# Reading a nanobody interface on a GNAT family N-acetyltransferase

The target, a GNAT family N-acetyltransferase from the Parcubacteria group: MEEKMTVQVSRFTTQTLRISSWREGCEVGHAYLYIMTNDLHDAPFGLVEDVFVEDQYRNQGVGHELMIKLMSLSKQAGVYKLIATSRDDGTRQSVHDWYERLGFKKYGVEFRIDIK

The starting nanobody: QVQLQESGGGSVQAGGSLKLSCAASGRGVSRNFMGWFRQAPGQDREFVATILFLPPGIYADSVKGRFTISRDNAKNTGYLQMNSLKPEDTAVYYCAAGRGAGLRTVEEYDYWGQGTQVTVSS

The two are predicted to dock like this:
């Protein structure tokens, strides 16, 4: 009866950057870069989230501009990998093709649970 | 496990400039944020600036606009450019590295250099 389970929590710092593209004083697109660490790796890793371009500016290079800057910042930060996610429900093939043209490779699957 | 070595300290007249360097080595150096603290005689160590992995840095109010922190992750080296120096900037400057959540407090930094003296004369 004297056995106890102990759970401990250690904290690590992240840096989050919002990258935005502007035309004539209006923001027309954005993307988020999370730079994250843990003590199992000698360098941080990056995660891409929420790449967005306003509809009327689609296919004008705004998304590419955002991702090139994001990838440059990732290299500058010294990350050992950069992760992007996209739905795998058949509606996102052009996004998947675009990521592959940028040099990403399909690697694994994303599991999602919504927290209430 | 991370070793830090400061350089670039010295004496300068008020209004002058100095650039400090902090060479970092060891395992996991790239996953740490880097900061600068200073200590005048008889005082506690005082936060000066810190930088995560990318600019911009975070600064103490007393140095904001005059000091710029930067790092070169490929060289594992941090820098503190100090402009418009004042006599009250006279102190030993310490480079620090850490991974904690609080960026402005001594307790959040795990590794420290031995310090470099900066003296600003009027």
């Amino acid at each position: 009866m004297e056995e106890k389970m102990t759970v401990q929590v250690s904290r690590f710092t992240t840096q989050t950057l919002r990258i935005s593209s502007w035309r004539e004083g209006c923001e027309v697109g954005h993307a988020y870069l999370y730079i994250m660490t843990n003590d199992l790796h000698d360098a941080p890793f990056g995660l891409v989230e929420d790449v967005f371009v306003e509809d009327q500016y689609r296919n004008q290079g705004v998304g590419h501009e955002l991702m090139i800057k994001l990838m440059s910042l990732s290299k500058q930060a010294g990350v050992y990998k950069l992760i992007a996610t996209s739905r795998d429900d058949g509606t996102r093939q052009s996004v998947h093709d675009w990521y592959e043209r940028l040099g990403f490779k399909k690697y694994g699957v994303e599991f999602r649970i919504d927290i209430k | 496990q991370v070793q830090l070595q400061e350089s670039g300290g010295g004496s300068v007249q008020a209004g002058g400039s100095l650039k400090l360097s902090c060479a970092a080595s060891g395992r996991g150096v790239s996953r740490n944020f880097m900061g600068w603290f200073r200590q005048a005689p008889g005082q506690d160590r005082e936060f000066v600036a810190t930088i995560l992995f990318l600019p911009p840095g975070i600064y103490a109010d007393s140095v904001k606009g005059r000091f710029t922190i930067s790092r070169d992750n490929a060289k594992n080296t941090g820098y503190l450019q100090m402009n418009s120096l004042k006599p009250e900037d006279t102190a030993v400057y310490y480079c620090a590295a850490g991974r904690g959540a609080g960026l402005r407090t001594v307790e959040e930094y795990d590794y420290w250099g031995q310090g470099t003296q900066v003296t600003v004369s009027s």

The site spans target strand residues T13, T14, Q15, L17, I35 and T37, helix residues L73, Q76 and A77, and loop residues R11, F12 and N38 through P44. The nanobody's CDR1 lies mainly against that longer loop, CDR2 against the strands and helix, and CDR3 beside F12 and T13. Numbering is sequential along each chain, with no antibody scheme.

All structures and binding effects here are computed, not measured, and may be mistaken. Every substitution is in the nanobody, and each mutant is made from and compared with the working design, the best so far.

## L54→I

What does L54→I do in CDR2?

Predicted affinity is essentially unchanged. Isoleucine keeps the backbone hydrogen bond to target Q15 and the contacts with L17, L73, Q76 and A77, losing only I35. This largely hydrophobic patch seems to accept either isomer. L54 stays.

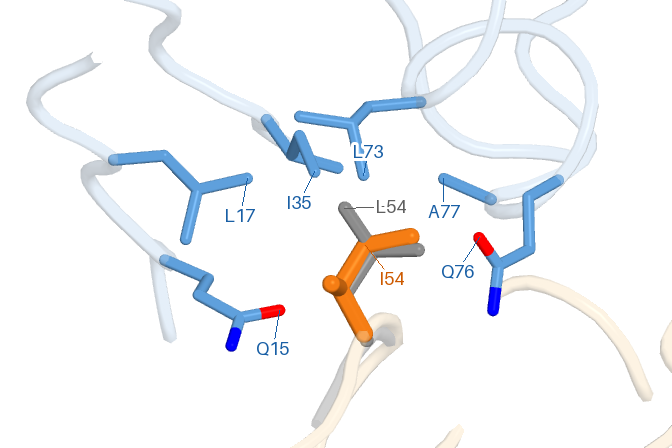
L54→I beside target Q15, L17, I35 and L73, with the old side chain gray, the new one orange and target residues blue. Here and below, any dashes link polar atoms that lie close in one sampled model; the discussion ignores those that don't recur across predictions.

## S30→L + R99→H + G100→S

How does S30→L + R99→H + G100→S compare?

It performs about the same in silico and is not kept. L30 still touches target A43, and S100 preserves the backbone hydrogen bond to T13. H99 holds on to F12 but loses its own backbone bond to T13.

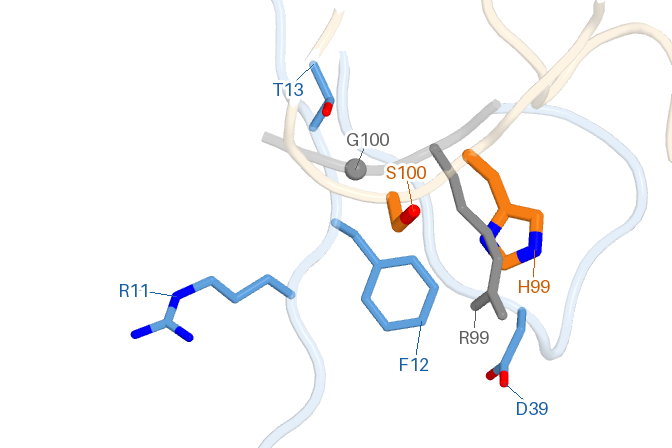
R99→H and G100→S near target R11, F12, T13 and D39.

## R99→K

Does R99→K, exchanging positive side chains in CDR3, matter?

Predicted affinity holds steady. Arginine rests against target F12 and pairs with the T13 backbone, whereas lysine only grazes them, suggesting that arginine contributes little here. The working design stands.

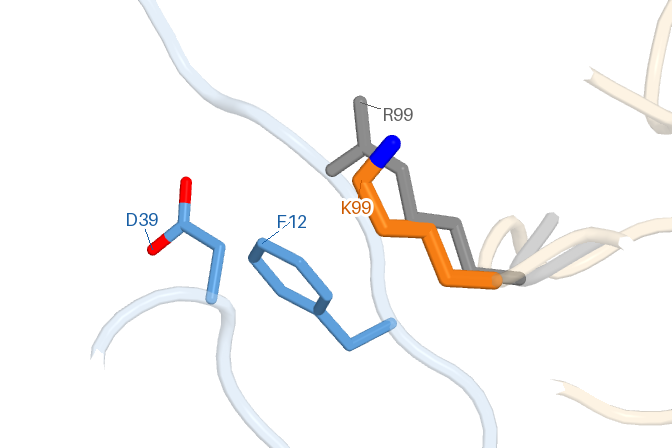
R99→K beside target F12 and D39.

## F33→R + F53→Y + L54→I

What follows from F33→R + F53→Y + L54→I?

The mutant ties in silico and is set aside. R33 gives up most of phenylalanine's contact with target T13, Y53 trades T37 for A77, and I54 again loses I35. Both CDR2 backbone bonds to Q15 survive, which may explain the tolerance.

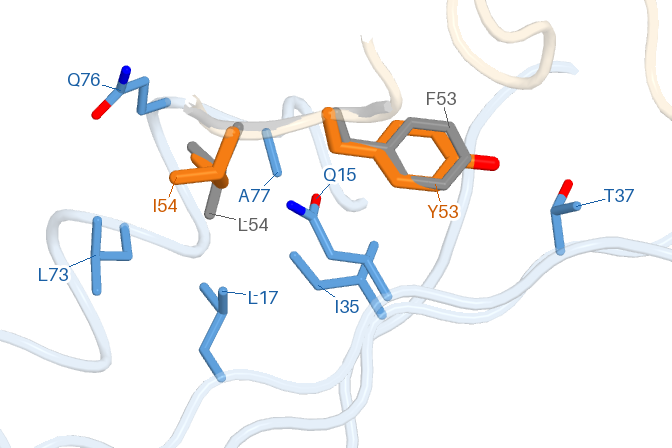
F53→Y and L54→I among target Q15, L17, I35, T37 and A77.

## S30→N + L54→Y + A101→T

Where does S30→N + L54→Y + A101→T leave the design?

Predicted affinity hardly moves, so nothing carries forward. N30 lets go of target A43. Y54 keeps Q15, L17, I35 and L73 and adds a hydrogen bond to the L73 backbone, but leaves Q76 and A77. T101 reaches R11 and F12, while binder R31 and N73 shed contacts. Gains and losses may cancel.

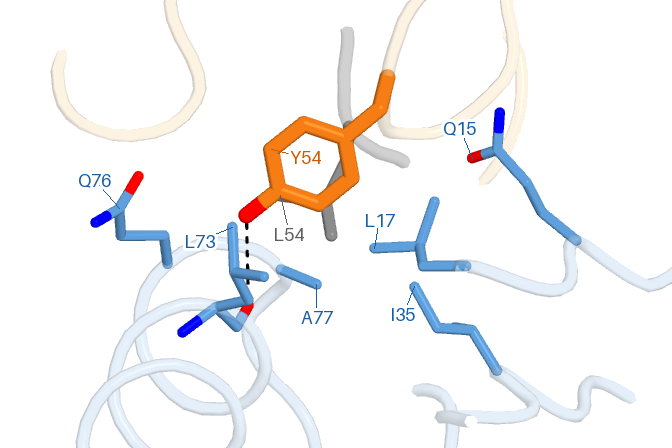
L54→Y near target Q15, L17, I35 and L73.

## F33→S + F53→L + A101→P

How does F33→S + F53→L + A101→P fare?

It underperforms in silico and is dropped. The mutant cannot be placed reliably, so its contacts are unknown. It removes the rings that meet target T13 (from F33) and I35, T37 and P44 (from F53), and proline may constrain CDR3. Any of these could be responsible.

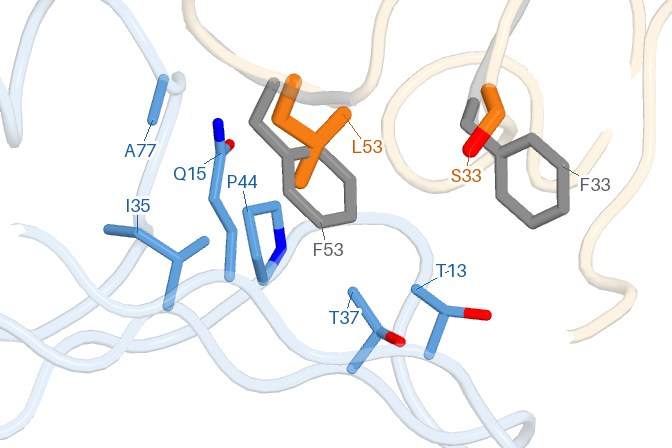
F33→S and F53→L with target T13, I35, T37 and P44.

## F53→Y

What does F53→Y do alone?

Predicted affinity stays level. Tyrosine retains target Q15, I35 and P44 and exchanges T37 for A77. The added hydroxyl brings no evident benefit, and F53 remains.

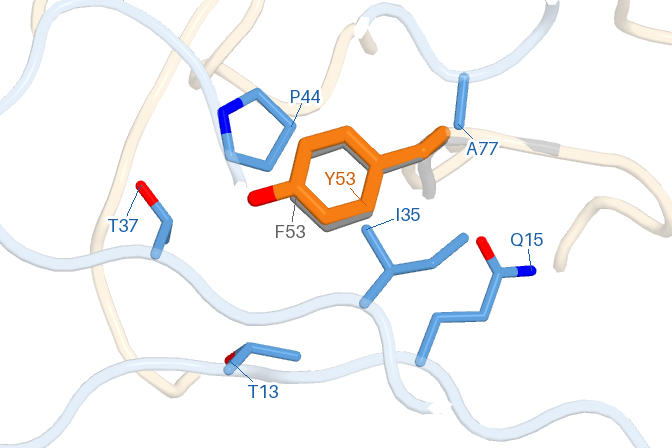
F53→Y beside target Q15, I35, T37, P44 and A77.

## S30→F + L54→S + R99→I

What is the effect of S30→F + L54→S + R99→I?

Predicted affinity decreases sharply, and the mutant is discarded. No trustworthy binding geometry emerges. Serine is probably too small and polar to replace leucine against target L17, I35 and L73, but the substitutions facing A43 and F12 could also matter.

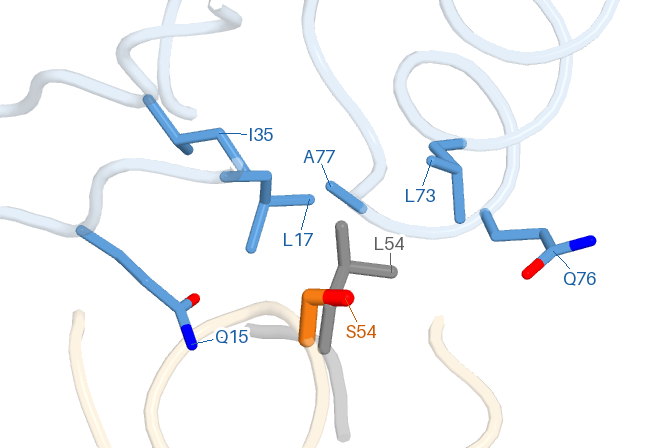
L54→S with target L17, I35, L73 and A77.

## R99→I

And R99→I by itself?

This mutant outperforms the working design in silico and replaces it. Isoleucine keeps target F12 and the T13 backbone bond and also contacts T37, N38 and D39. Binder R31 loses its salt bridge to D42 but gains backbone-mediated hydrogen bonds with T37, D39 and D42. A compact, branched hydrophobe seems to fit better than the long or polar residues tried. The preceding loss therefore probably involves S30→F or L54→S.

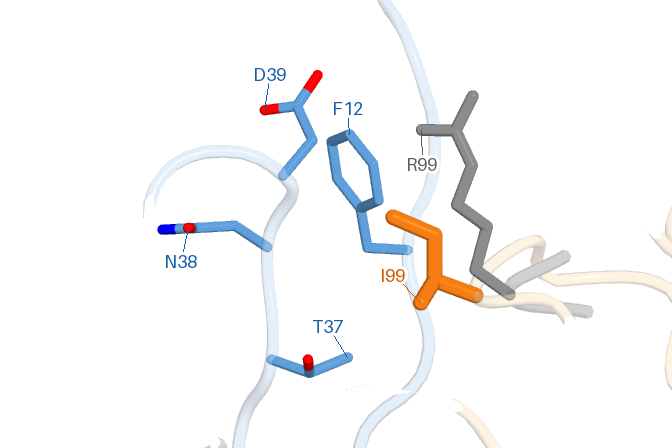
R99→I beside target F12, T37, N38 and D39.

## G100→A

What happens when G100→A adds a methyl group to CDR3?

Predicted affinity decreases, so G100 stays. The backbone bond to target T13 persists and binder A101 adds another, so the contacts do not explain the loss. Serine was tolerated here in an earlier combination, which argues against a strict need for glycine.

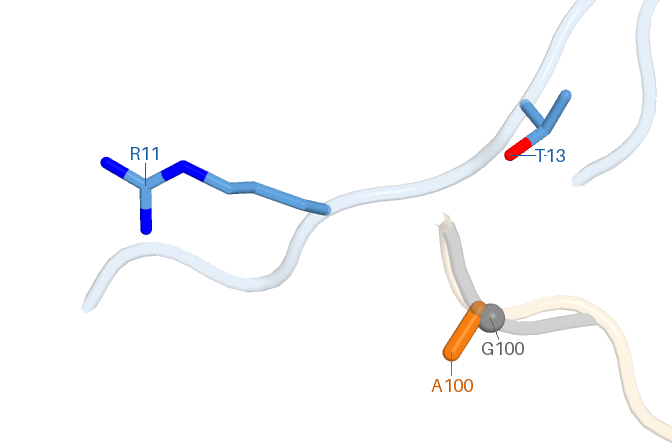
G100→A near target R11 and T13.

## G28→E + F53→W + L54→I

How does G28→E + F53→W + L54→I perform?

Predicted affinity increases, and all three substitutions join the working design. W53 keeps phenylalanine's contacts and also lies against target T13 and Q15. I54 loses I35, and E28 brings a like charge near D42, a site glycine only brushed. The broader ring is the likeliest source of the gain, though it is not isolated.

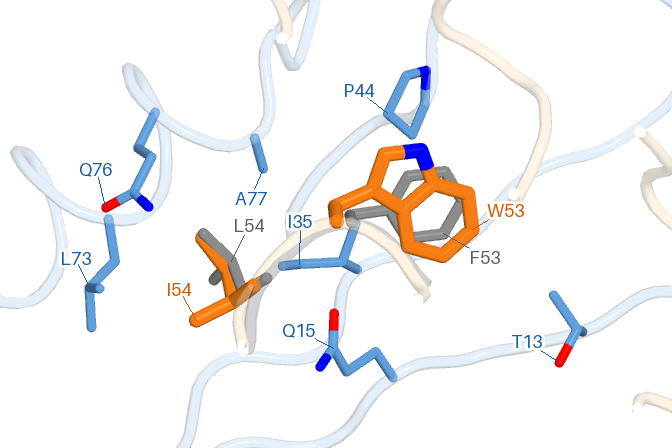
F53→W and L54→I among target T13, Q15, I35, P44 and L73.

## E28→G + I54→L + I99→R

What comes of E28→G + I54→L + I99→R, which restores three starting residues?

The mutant underperforms in silico and is not adopted. G28 removes the like charge near target D42, and L54 makes the same contacts as isoleucine. R99, however, only skims F12, T13 and D39, and binder R31 returns to its salt bridge at the cost of hydrogen bonds to T37 and D39. Given the earlier single substitution, losing I99 is the probable cause.

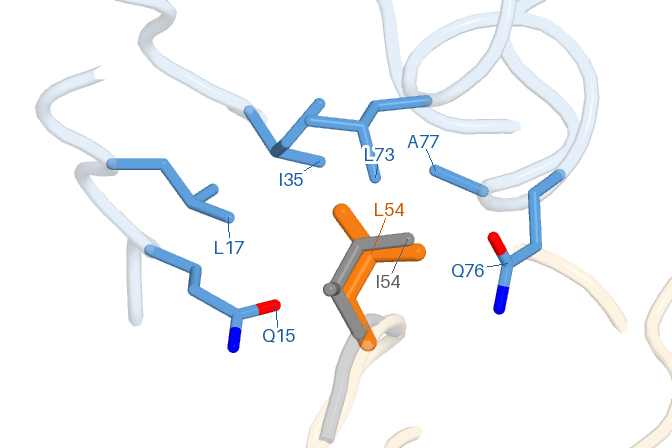
I54→L beside target Q15, L17, L73 and A77.

## R27→H + S30→Y + L103→W

What does R27→H + S30→Y + L103→W bring?

It underperforms by a wide margin in silico and is dropped. H27 still touches target D42 but lacks arginine's salt bridge. Y30 exchanges a hydrogen bond to the D42 backbone for contact with A43, and W103 loses leucine's faint touch on T13. Binder I99 also loses its T13 backbone bond. The missing charge or the added bulk could be at fault.

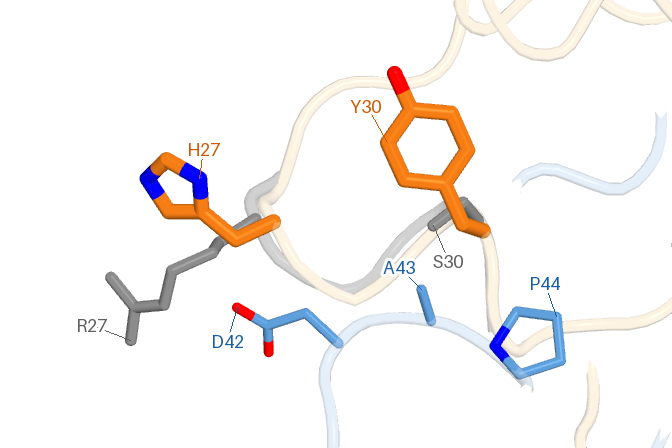
R27→H and S30→Y near target D42, A43 and P44.

## R31→F

Does R31→F in CDR1 make a difference?

Predicted affinity decreases, and R31 stays. Arginine hydrogen-bonds to the backbone of target D39 and H41 and lies along D42 and A43. Phenylalanine, with no side-chain donors, makes no lasting contact, and binder R27 loses D42 as well. New contacts from binder N32 and G100 apparently fail to compensate.

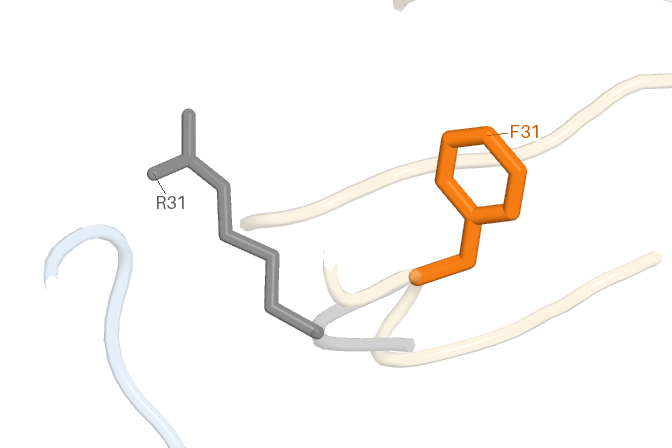
R31→F with the old binder laid onto the new pose, where no target residue is near enough to draw.

## S30→A + F33→Y + T105→S

What results from S30→A + F33→Y + T105→S?

The mutant outperforms in silico and becomes the working design. A30 trades the hydrogen bond to target D42's backbone for contact with A43. Y33 meets T13 as phenylalanine does, and position 105 stays clear of the target. These modest changes do not explain the gain or single out a substitution.

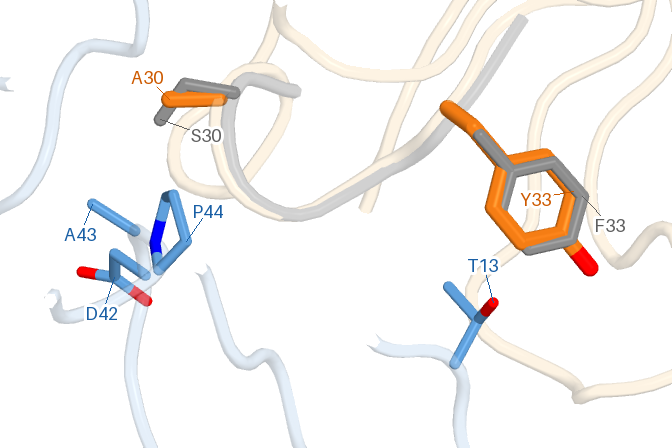
S30→A and F33→Y with target T13, D42, A43 and P44.

## L52→P + I54→E + G100→S

How does L52→P + I54→E + G100→S turn out?

Predicted affinity decreases steeply, no dependable pose is found, and the mutant is discarded. Glutamate would put a charge against target L17, L73 and A77, while proline could distort CDR2 where L52 meets Q15. S100 replaces a glycine that only grazes the target. The causes cannot be separated.

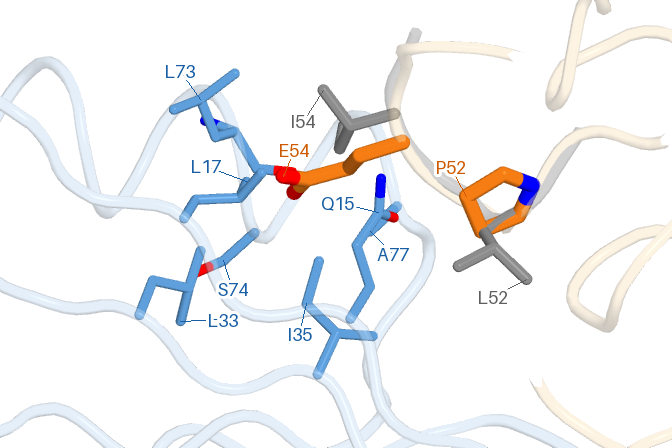
L52→P and I54→E, laid onto the earlier design's pose, near target Q15, L17, I35 and L73.

## The final design

The best design carries G28→E + S30→A + F33→Y + F53→W + L54→I + R99→I + T105→S. It far outperforms the start in silico, with a confidently modelled interface.

Its sequence: QVQLQESGGGSVQAGGSLKLSCAASGREVARNYMGWFRQAPGQDREFVATILWIPPGIYADSVKGRFTISRDNAKNTGYLQMNSLKPEDTAVYYCAAGIGAGLRSVEEYDYWGQGTQVTVSS

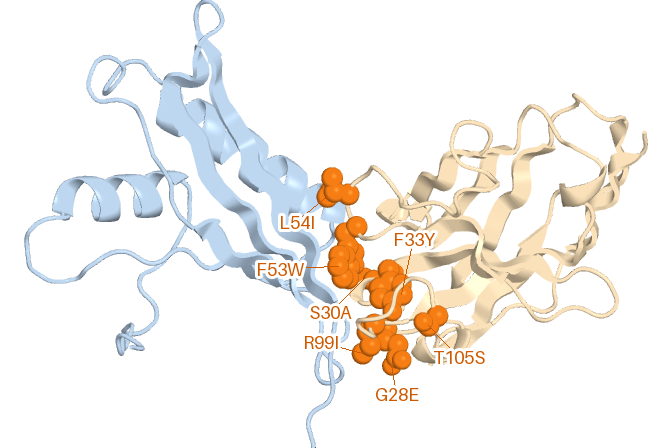
The final complex, with the target pale blue, the binder pale orange and side chains that differ from the start as orange spheres.

## What this target wants

The predictions favor isoleucine at binder position 99, against target F12 and T37–D39, and arginine at 31, donating hydrogen bonds to the loop backbone. Single substitutions support both, and they also favor glycine over alanine at 100.

In CDR2, the favored designs have an aromatic ring at 53, tryptophan in the best, over target I35, T37 and P44. Position 54 takes a sizeable hydrophobic side chain against L17, L73 and A77. Both positions bond to Q15 through their backbones.

Evidence from combinations is weaker, but points to arginine at 27 for target D42, a small residue at 30 beside A43 (though leucine is tolerated), and tyrosine at 33 over T13. Aromatics at 30, serine or glutamate at 54, leucine at 53 and proline at 52 or 101 appear only in mutants with lower predicted affinity. They are best avoided, although none is tested alone.